Designing a nanobody against a Subtercola DhaL domain-containing protein

Target, a DhaL domain-containing protein from Subtercola (possibly a single domain of it): MVVDACTSWQSSLSQDAATFPATQAQAAQSAAGAASSDSVWQPLASDMAELVALAGDTSSEGMAKGQELFTDLSTRCGEIGVTVSAG

Starting binder, a 126-residue nanobody: EVQLLESGGGLVQAGDSLRLSCAASGRTDIIRTMGWFRQAPGKEREFVAAINWSGGSTYYADSVKGRFTISRDNAKNTVYLQMNSLKPEDTAIYYCAALPPFRMLPVSREEGYGYWGQGTQVTVSS

Backbone model:
């Protein structure tokens, strides 16, 4: 189920730089597993995977894409009852 | 879009204290970390301090530990930098910056910060 993926992603936003990359990668893995079982979750799994891939991108294009992806992730997690917000 | 506005800079004497403020507005839901950087004339911009928006973990450059304190007022979306025991070497333009939740760079690396204020001048005379 994607609730664990959304919950893990939210918890990563308060973690230190040493910890949060692994937590986000695990959340993306959980979402990918959920999407394998039920394709309705593929957009959320894509959001998480793309954000993990963007993590080192410091370009203005990466910033804009990251904002779009994070906004979409937050909306989708909110639809299943998990608040994902950085602040 | 995130907007950051610094205030509180000025001219003080060595040994004095000064408190800088950085007010965030707009899409504050995408601010993971707020940081302060400074740039002295003829020098590269350097990290001063940072605070996570949630959880409150703080980070300091070695040159300011014990003298500067970073804090946050959640109700005002504002971050403060309390600067005590100021030295002439602290003279610089101080910039507030925000690190988004989708960058895995250390909080001391300015390259990760995507939103920047205009800066506020701090001048410390001897």
């Amino acid at each position: 189920m994607v609730v664990d993926a959304c919950t893990s992603w939210q918890s990563s936003l308060s973690q230190d730089a040493a910890t949060f990359p692994a937590t986000q990668a695990q959340a993306a893995q959980s979402a990918a597993g959920a999407a394998s079982s039920d394709s309705v979750w593929q957009p959320l799994a894509s959001d998480m995977a793309e954000l993990v891939a963007l993590a080192g991108d410091t370009s203005s294009e990466g910033m804009a894409k990251g904002q779009e992806l994070f906004t979409d992730l937050s909306t989708r997690c909110g639809e299943i009852g998990v608040t994902v917000s950085a602040g | 879009e995130v907007q950051l506005l610094e205030s509180g800079g000025g001219l003080v004497q060595a040994g004095d204290s000064l408190r800088l403020s950085c007010a965030a507005s707009g899409r504050t839901d995408i601010i993971r970390t707020m940081g302060w950087f400074r740039q002295a004339p003829g020098k590269e911009r350097e990290f001063v301090a940072a605070i996570n928006w949630s959880g409150g973990s703080t980070y300091y450059a070695d040159s300011v530990k014990g003298r500067f304190t970073i804090s946050r007022d959640n109700a005002k979306n504002t971050v403060y930098l309390q600067m005590n025991s100021l030295k002439p070497e602290d003279t610089a333009i101080y910039y507030c910056a925000a690190l988004p939740p989708f960058r895995m760079l250390p909080v001391s690396r300015e390259e990760g910060y995507g939103y920047w204020g205009q800066g506020t001048q701090v001048t410390v005379s001897s």

The site combines helical target residues, including L13, F20, L51, A55, M63, Q67 and F70, with the target loops Q15–A17, D57–S59 and S85–G87. The binder meets it with its loops CDR1, CDR2 and CDR3. Residues are numbered sequentially along each chain, not by an antibody scheme.

All structures and outcomes here come from computation, and none has been checked by experiment. Each trial makes one swap in the template, meaning the best binder design so far.

1. How does W53Q alter the interaction with the target? Prediction: It leaves the interaction about the same. In CDR2, W53 rests against target G87, whereas glutamine only grazes target A86 and G87. Binder P101 gains contact with target L13. The large ring seems dispensable, but replacing it offers no advantage, so W53 stays.

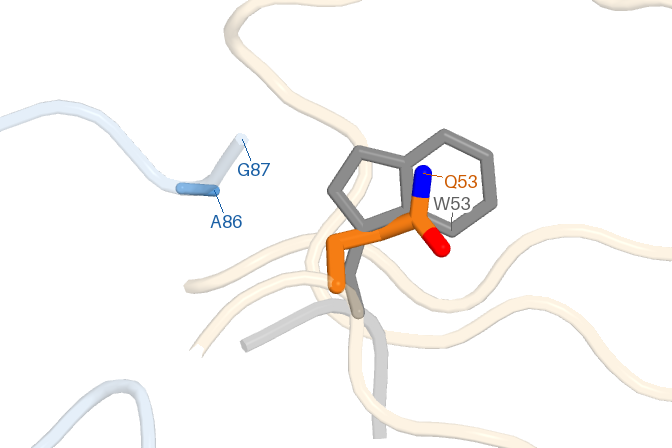
W53Q beside target A86 and G87, with the old side chain in gray, the new one in orange and target residues in blue. Throughout, dashed lines are the polar contacts of just the one model drawn; a bond that most other predictions lack is treated as absent in the text.

2. What happens to affinity when I30M is introduced? Prediction: Affinity rises. In CDR1, I30 lies against target Q67 and F70. Methionine keeps both contacts and also reaches target T71, suggesting that a longer, unbranched side chain follows this helix surface better. I30M joins the template.

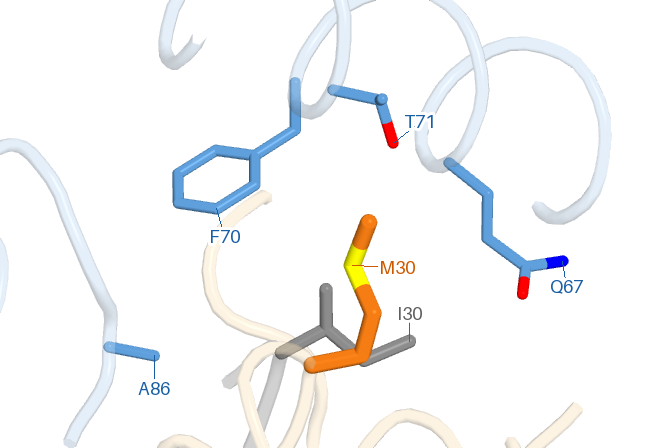
I30M with target Q67, F70, T71 and A86.

3. Is D29M good or bad news for binding? Prediction: It is neutral news. In the current template, D29 of CDR1 only brushes target F70, S85 and A86. Methionine settles against target F70, and its backbone hydrogen-bonds to that of target A86. These closer contacts bring no clear benefit, and D29 stays.

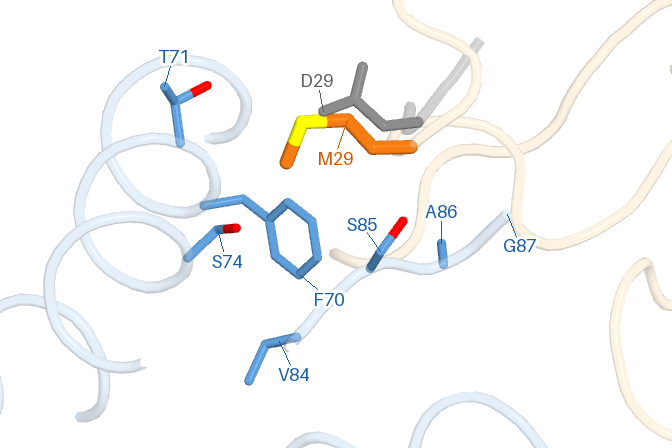
D29M with target F70, S85, A86 and their neighbours.

4. Is the R103K variant a stronger binder than the template? Prediction: No, it is far weaker. In CDR3, R103 hydrogen-bonds to the backbone of target D57, T58 and S59 and leans on target T58 and M63. The lysine variant cannot be placed reliably on the target. Lysine keeps the positive charge, so the loop probably needs arginine's reach and its flat guanidinium group, which donates hydrogen bonds in several directions. R103 stays.

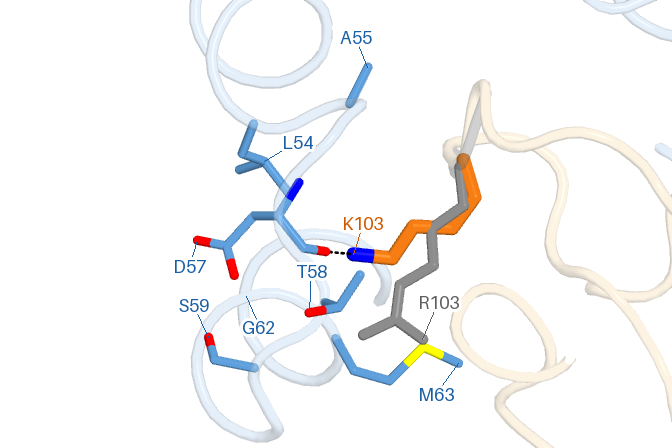
R103K with target D57, T58, S59 and M63.

5. How does R103A alter the interaction? Prediction: The interaction is greatly diminished. Alanine removes both the group that bonds to the target's D57–S59 backbone and most of the chain that lies along target T58 and M63. No dependable bound arrangement emerges, which fits an anchoring role for arginine. The template is unchanged.

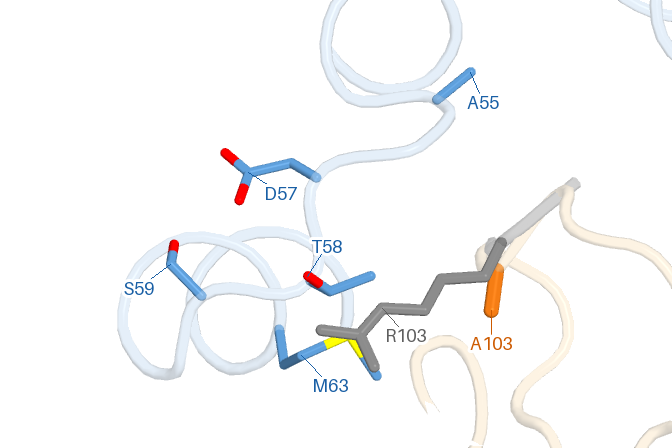
R103A with target A55, D57, T58, S59 and M63.

6. What happens to affinity with R103L? Prediction: Affinity falls sharply. Leucine still touches target M63, but its side chain cannot hydrogen-bond to the loop. Binder M104 also loses its backbone bond to target A55, and binder Y115 its hydrogen bond to target Q67. New contacts, from binder M104 to target Q24 and binder P106 to target A17, apparently do not compensate. The swap is dropped.

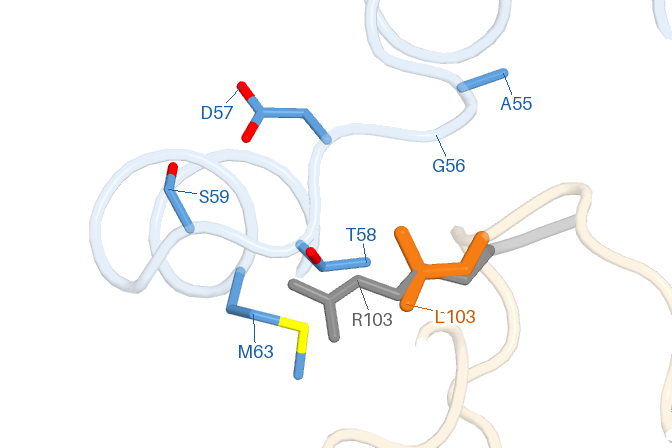
R103L with target A55 through S59 and M63.

7. Is M104A good or bad news for binding? Prediction: Good news, binding improves. In CDR3, M104 contacts target F20, P21 and A55. Alanine gives up P21 but keeps the others, along with the backbone hydrogen bond to target A55, while binder L105 gains contact with target T58. That bond needs no long side chain, and a small one may let CDR3 sit more comfortably. M104A joins the template.

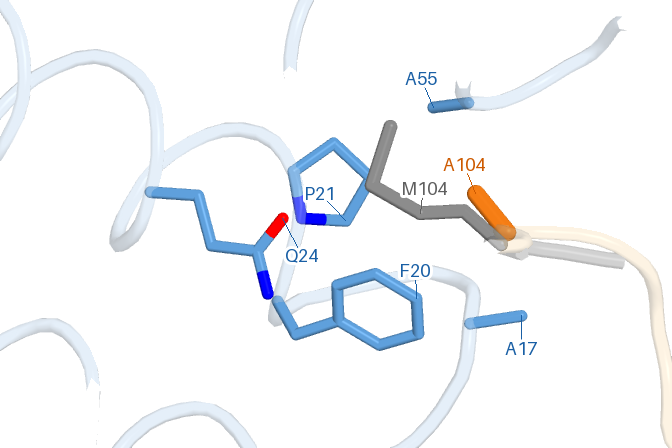
M104A with target F20, P21 and A55.

8. Is the N52K variant a stronger binder than the template? Prediction: No, it is about equivalent. In CDR2, N52 scarcely reaches target S14. Lysine hydrogen-bonds to that residue's backbone and forms a salt bridge with target D16. The cost of shedding water and ordering a flexible side chain may cancel those gains. N52 stays.

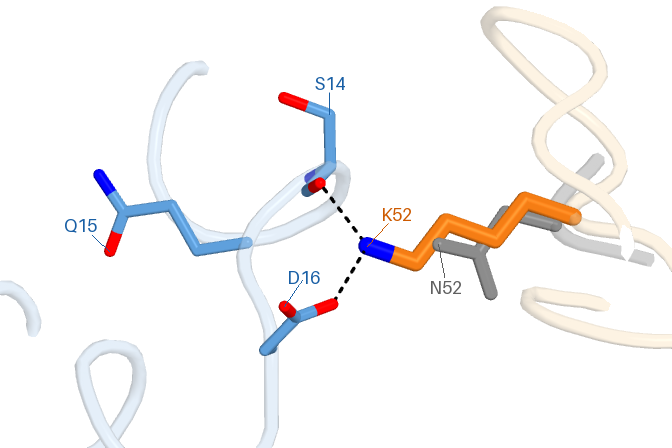
N52K with target S14, Q15 and D16.

9. How does R103V alter the interaction? Prediction: The interaction is much diminished. Valine retains contact with target M63 but loses arginine's hold on target D57–S59, and binder Y115 no longer rests against target M63 and Q67. A short, nonpolar side chain seems unable to secure this part of CDR3. The template keeps R103.

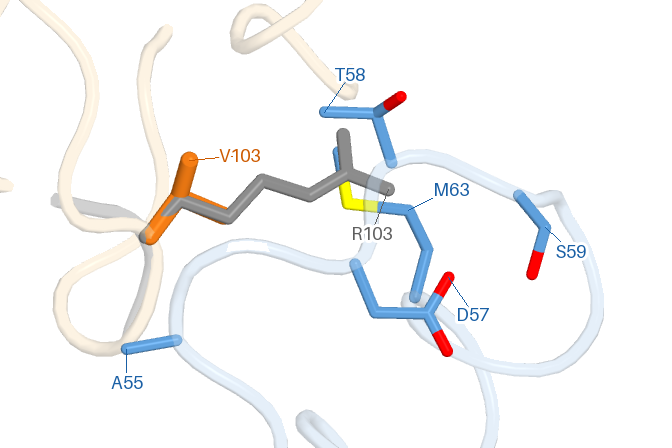
R103V with target A55, D57, T58, S59 and M63.

10. What happens to affinity when F102I is introduced? Prediction: Affinity falls steeply. The ring of F102, in CDR3, nestles among target L51, M63, G66 and Q67. Glycine has no side chain, so G66 plausibly leaves a hollow that a flat ring fills better than branched isoleucine. The variant has no reliable placement in which to check this idea. F102 stays.

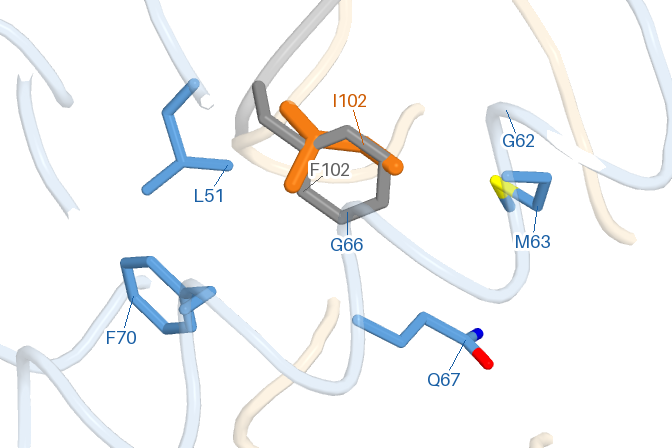
F102I with target L51, M63, G66, Q67 and F70.

11. Is E111V good or bad news for binding? Prediction: Neither, binding holds about steady. Glutamate and valine both touch target T58 from this CDR3 position, although the swap costs binder L105 its own contact with T58. The negative charge appears to contribute little. The template keeps E111.

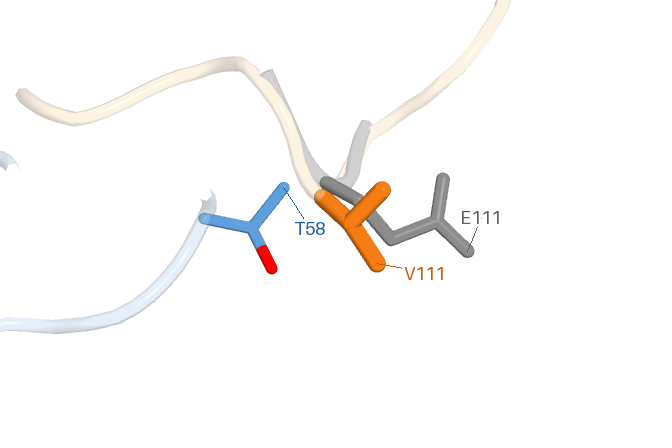
E111V with target T58.

12. Is the R103Y variant a stronger binder than the template? Prediction: No, it is much weaker. Tyrosine contacts target A55, D57, T58 and M63 and hydrogen-bonds to the backbone of D57 and M63. However, arginine's bonds to target T58 and S59 disappear, and binder A104, L105 and Y115 lose contact with target A55, T58 and Q67, respectively. Bulk and a polar tip seem a poor substitute for arginine's geometry, and the swap is dropped.

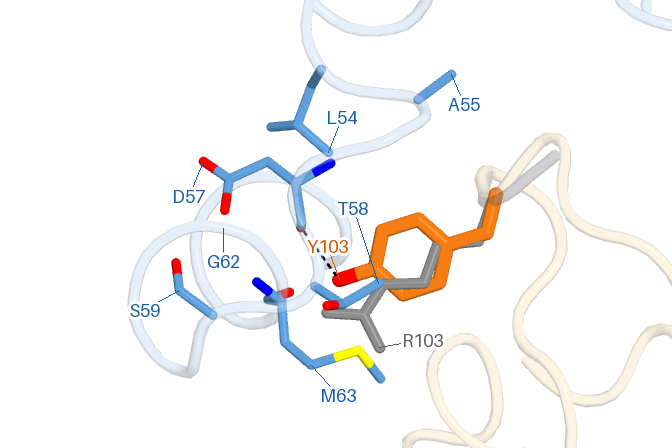
R103Y with target A55, D57, T58, S59 and M63.

13. How does R32H alter the interaction? Prediction: The interaction is enhanced. In CDR1, R32 lies against target F20. Histidine keeps that contact, adds target L13 and hydrogen-bonds to the backbone of target Q15. Its compact, polar ring may suit a spot where nonpolar side chains border exposed backbone. Elsewhere, the backbone of binder P101 gains a hydrogen bond to target Q24, while binder A104 and L105 ease away from target A55 and T58. R32H joins the template.

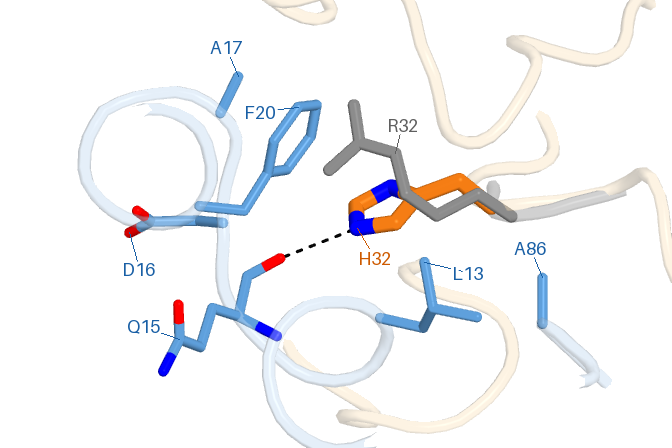
R32H with target L13, Q15 and F20.

14. What happens to affinity with R103I? Prediction: Affinity drops a long way. Like leucine and valine, isoleucine touches target M63 but cannot replace the hydrogen bonds to target D57–S59, which is the likely cause. Binder P100 and Y115 also lose contact with target M63, although binder A104 settles back against target A55. R103 stays.

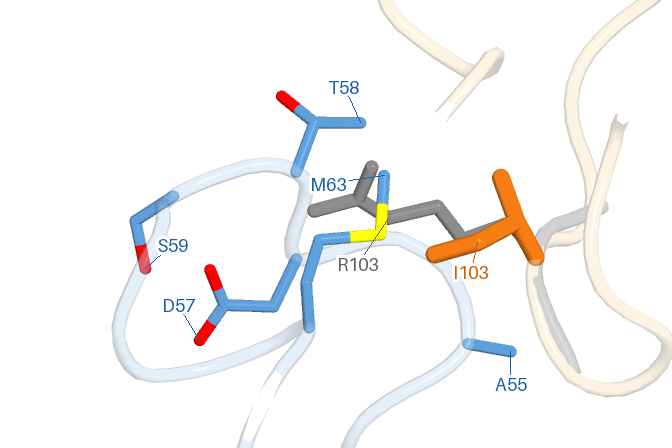
R103I with target A55, D57, T58, S59 and M63.

15. Is G114A good or bad news for binding? Prediction: Bad news, binding suffers heavily. In CDR3, G114 just skims target M63, and alanine makes fuller contact. Binder R103 then loses its bond to target S59, and binder D29 and Y115 lose their packing with target S85 and Q67. Binder N52 gains a hydrogen bond to the backbone of target Q15. Even a methyl group may crowd this spot or alter the loop's shape, and G114 stays.

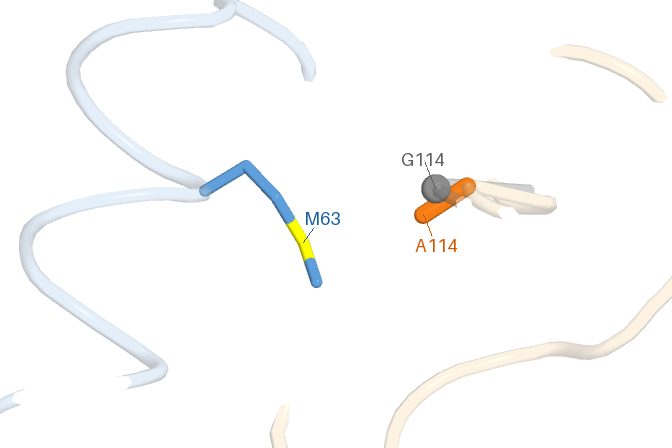
G114A with target M63.

16. Is the A104M variant a stronger binder than the template? Prediction: No, it is far weaker. Restoring methionine keeps alanine's contacts with target F20 and P21 and its backbone bond to target A55, and adds packing against A55. However, binder D29, F102 and Y115 no longer rest against target S85, F70 and Q67, respectively. The extra bulk may shift the wider interface, in keeping with trial 7. A104 stays.

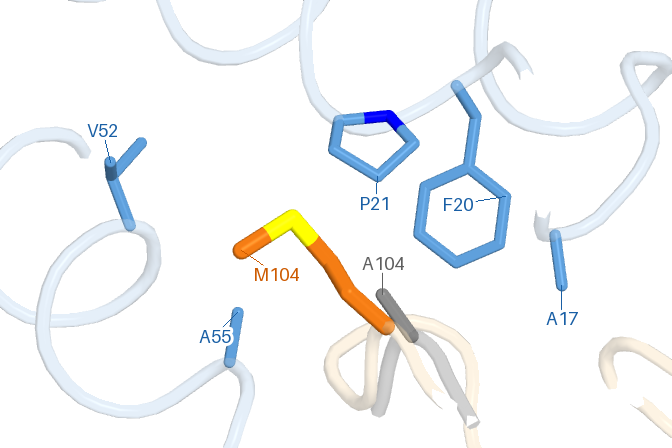
A104M with target F20, P21 and A55.

17. How does G114D alter the interaction? Prediction: The interaction is strongly diminished. Aspartate presses against target M63, which glycine hardly reaches, while binder P100 and F102 lose contact with it. Binder D29 also loses packing with target S85, though binder A104 gains it with target A55. A charge beside methionine may be unfavourable, but alanine also fares badly, so added bulk or lost flexibility is the likelier shared cause. The swap is dropped.

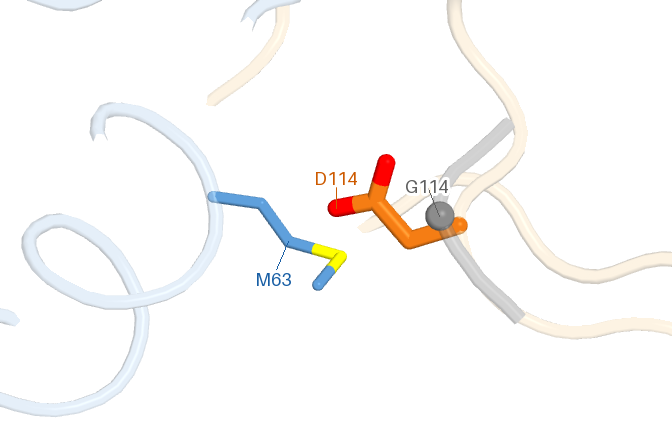
G114D with target M63.

The best design overall carries I30M, R32H and M104A: EVQLLESGGGLVQAGDSLRLSCAASGRTDMIHTMGWFRQAPGKEREFVAAINWSGGSTYYADSVKGRFTISRDNAKNTVYLQMNSLKPEDTAIYYCAALPPFRALPVSREEGYGYWGQGTQVTVSS

It is predicted to bind far better than the starting design, and its interface is modelled with confidence.

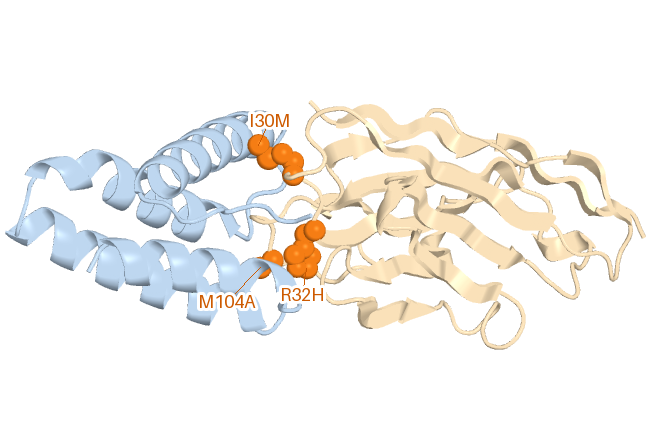
The whole final complex, with the target in pale blue, the binder in pale orange and the side chains changed by I30M, R32H and M104A as orange spheres.

The predictions favor a binder anchored by CDR3, with F102 setting its aromatic ring among target L51, M63, G66, Q67 and F70, and R103 hydrogen-bonding to the target's D57–S59 backbone. Nearby they favor small binder residues: alanine at 104, whose backbone bonds to target A55, and glycine at 114, beside target M63. In CDR1 they favor flexible, nonpolar methionine at 30, against target Q67 and F70, and histidine's polar ring at 32, by target L13, Q15 and F20. Binder R27, S54, P100, P101 and Y115 also make contacts, but no swap probes them.

The swaps tried at binder positions 29, 52, 53 and 111 leave predicted binding about the same, even when they add contacts. What the predictions disfavor is replacing R103, even with lysine, trading the F102 ring for isoleucine, or adding bulk at 104 or 114.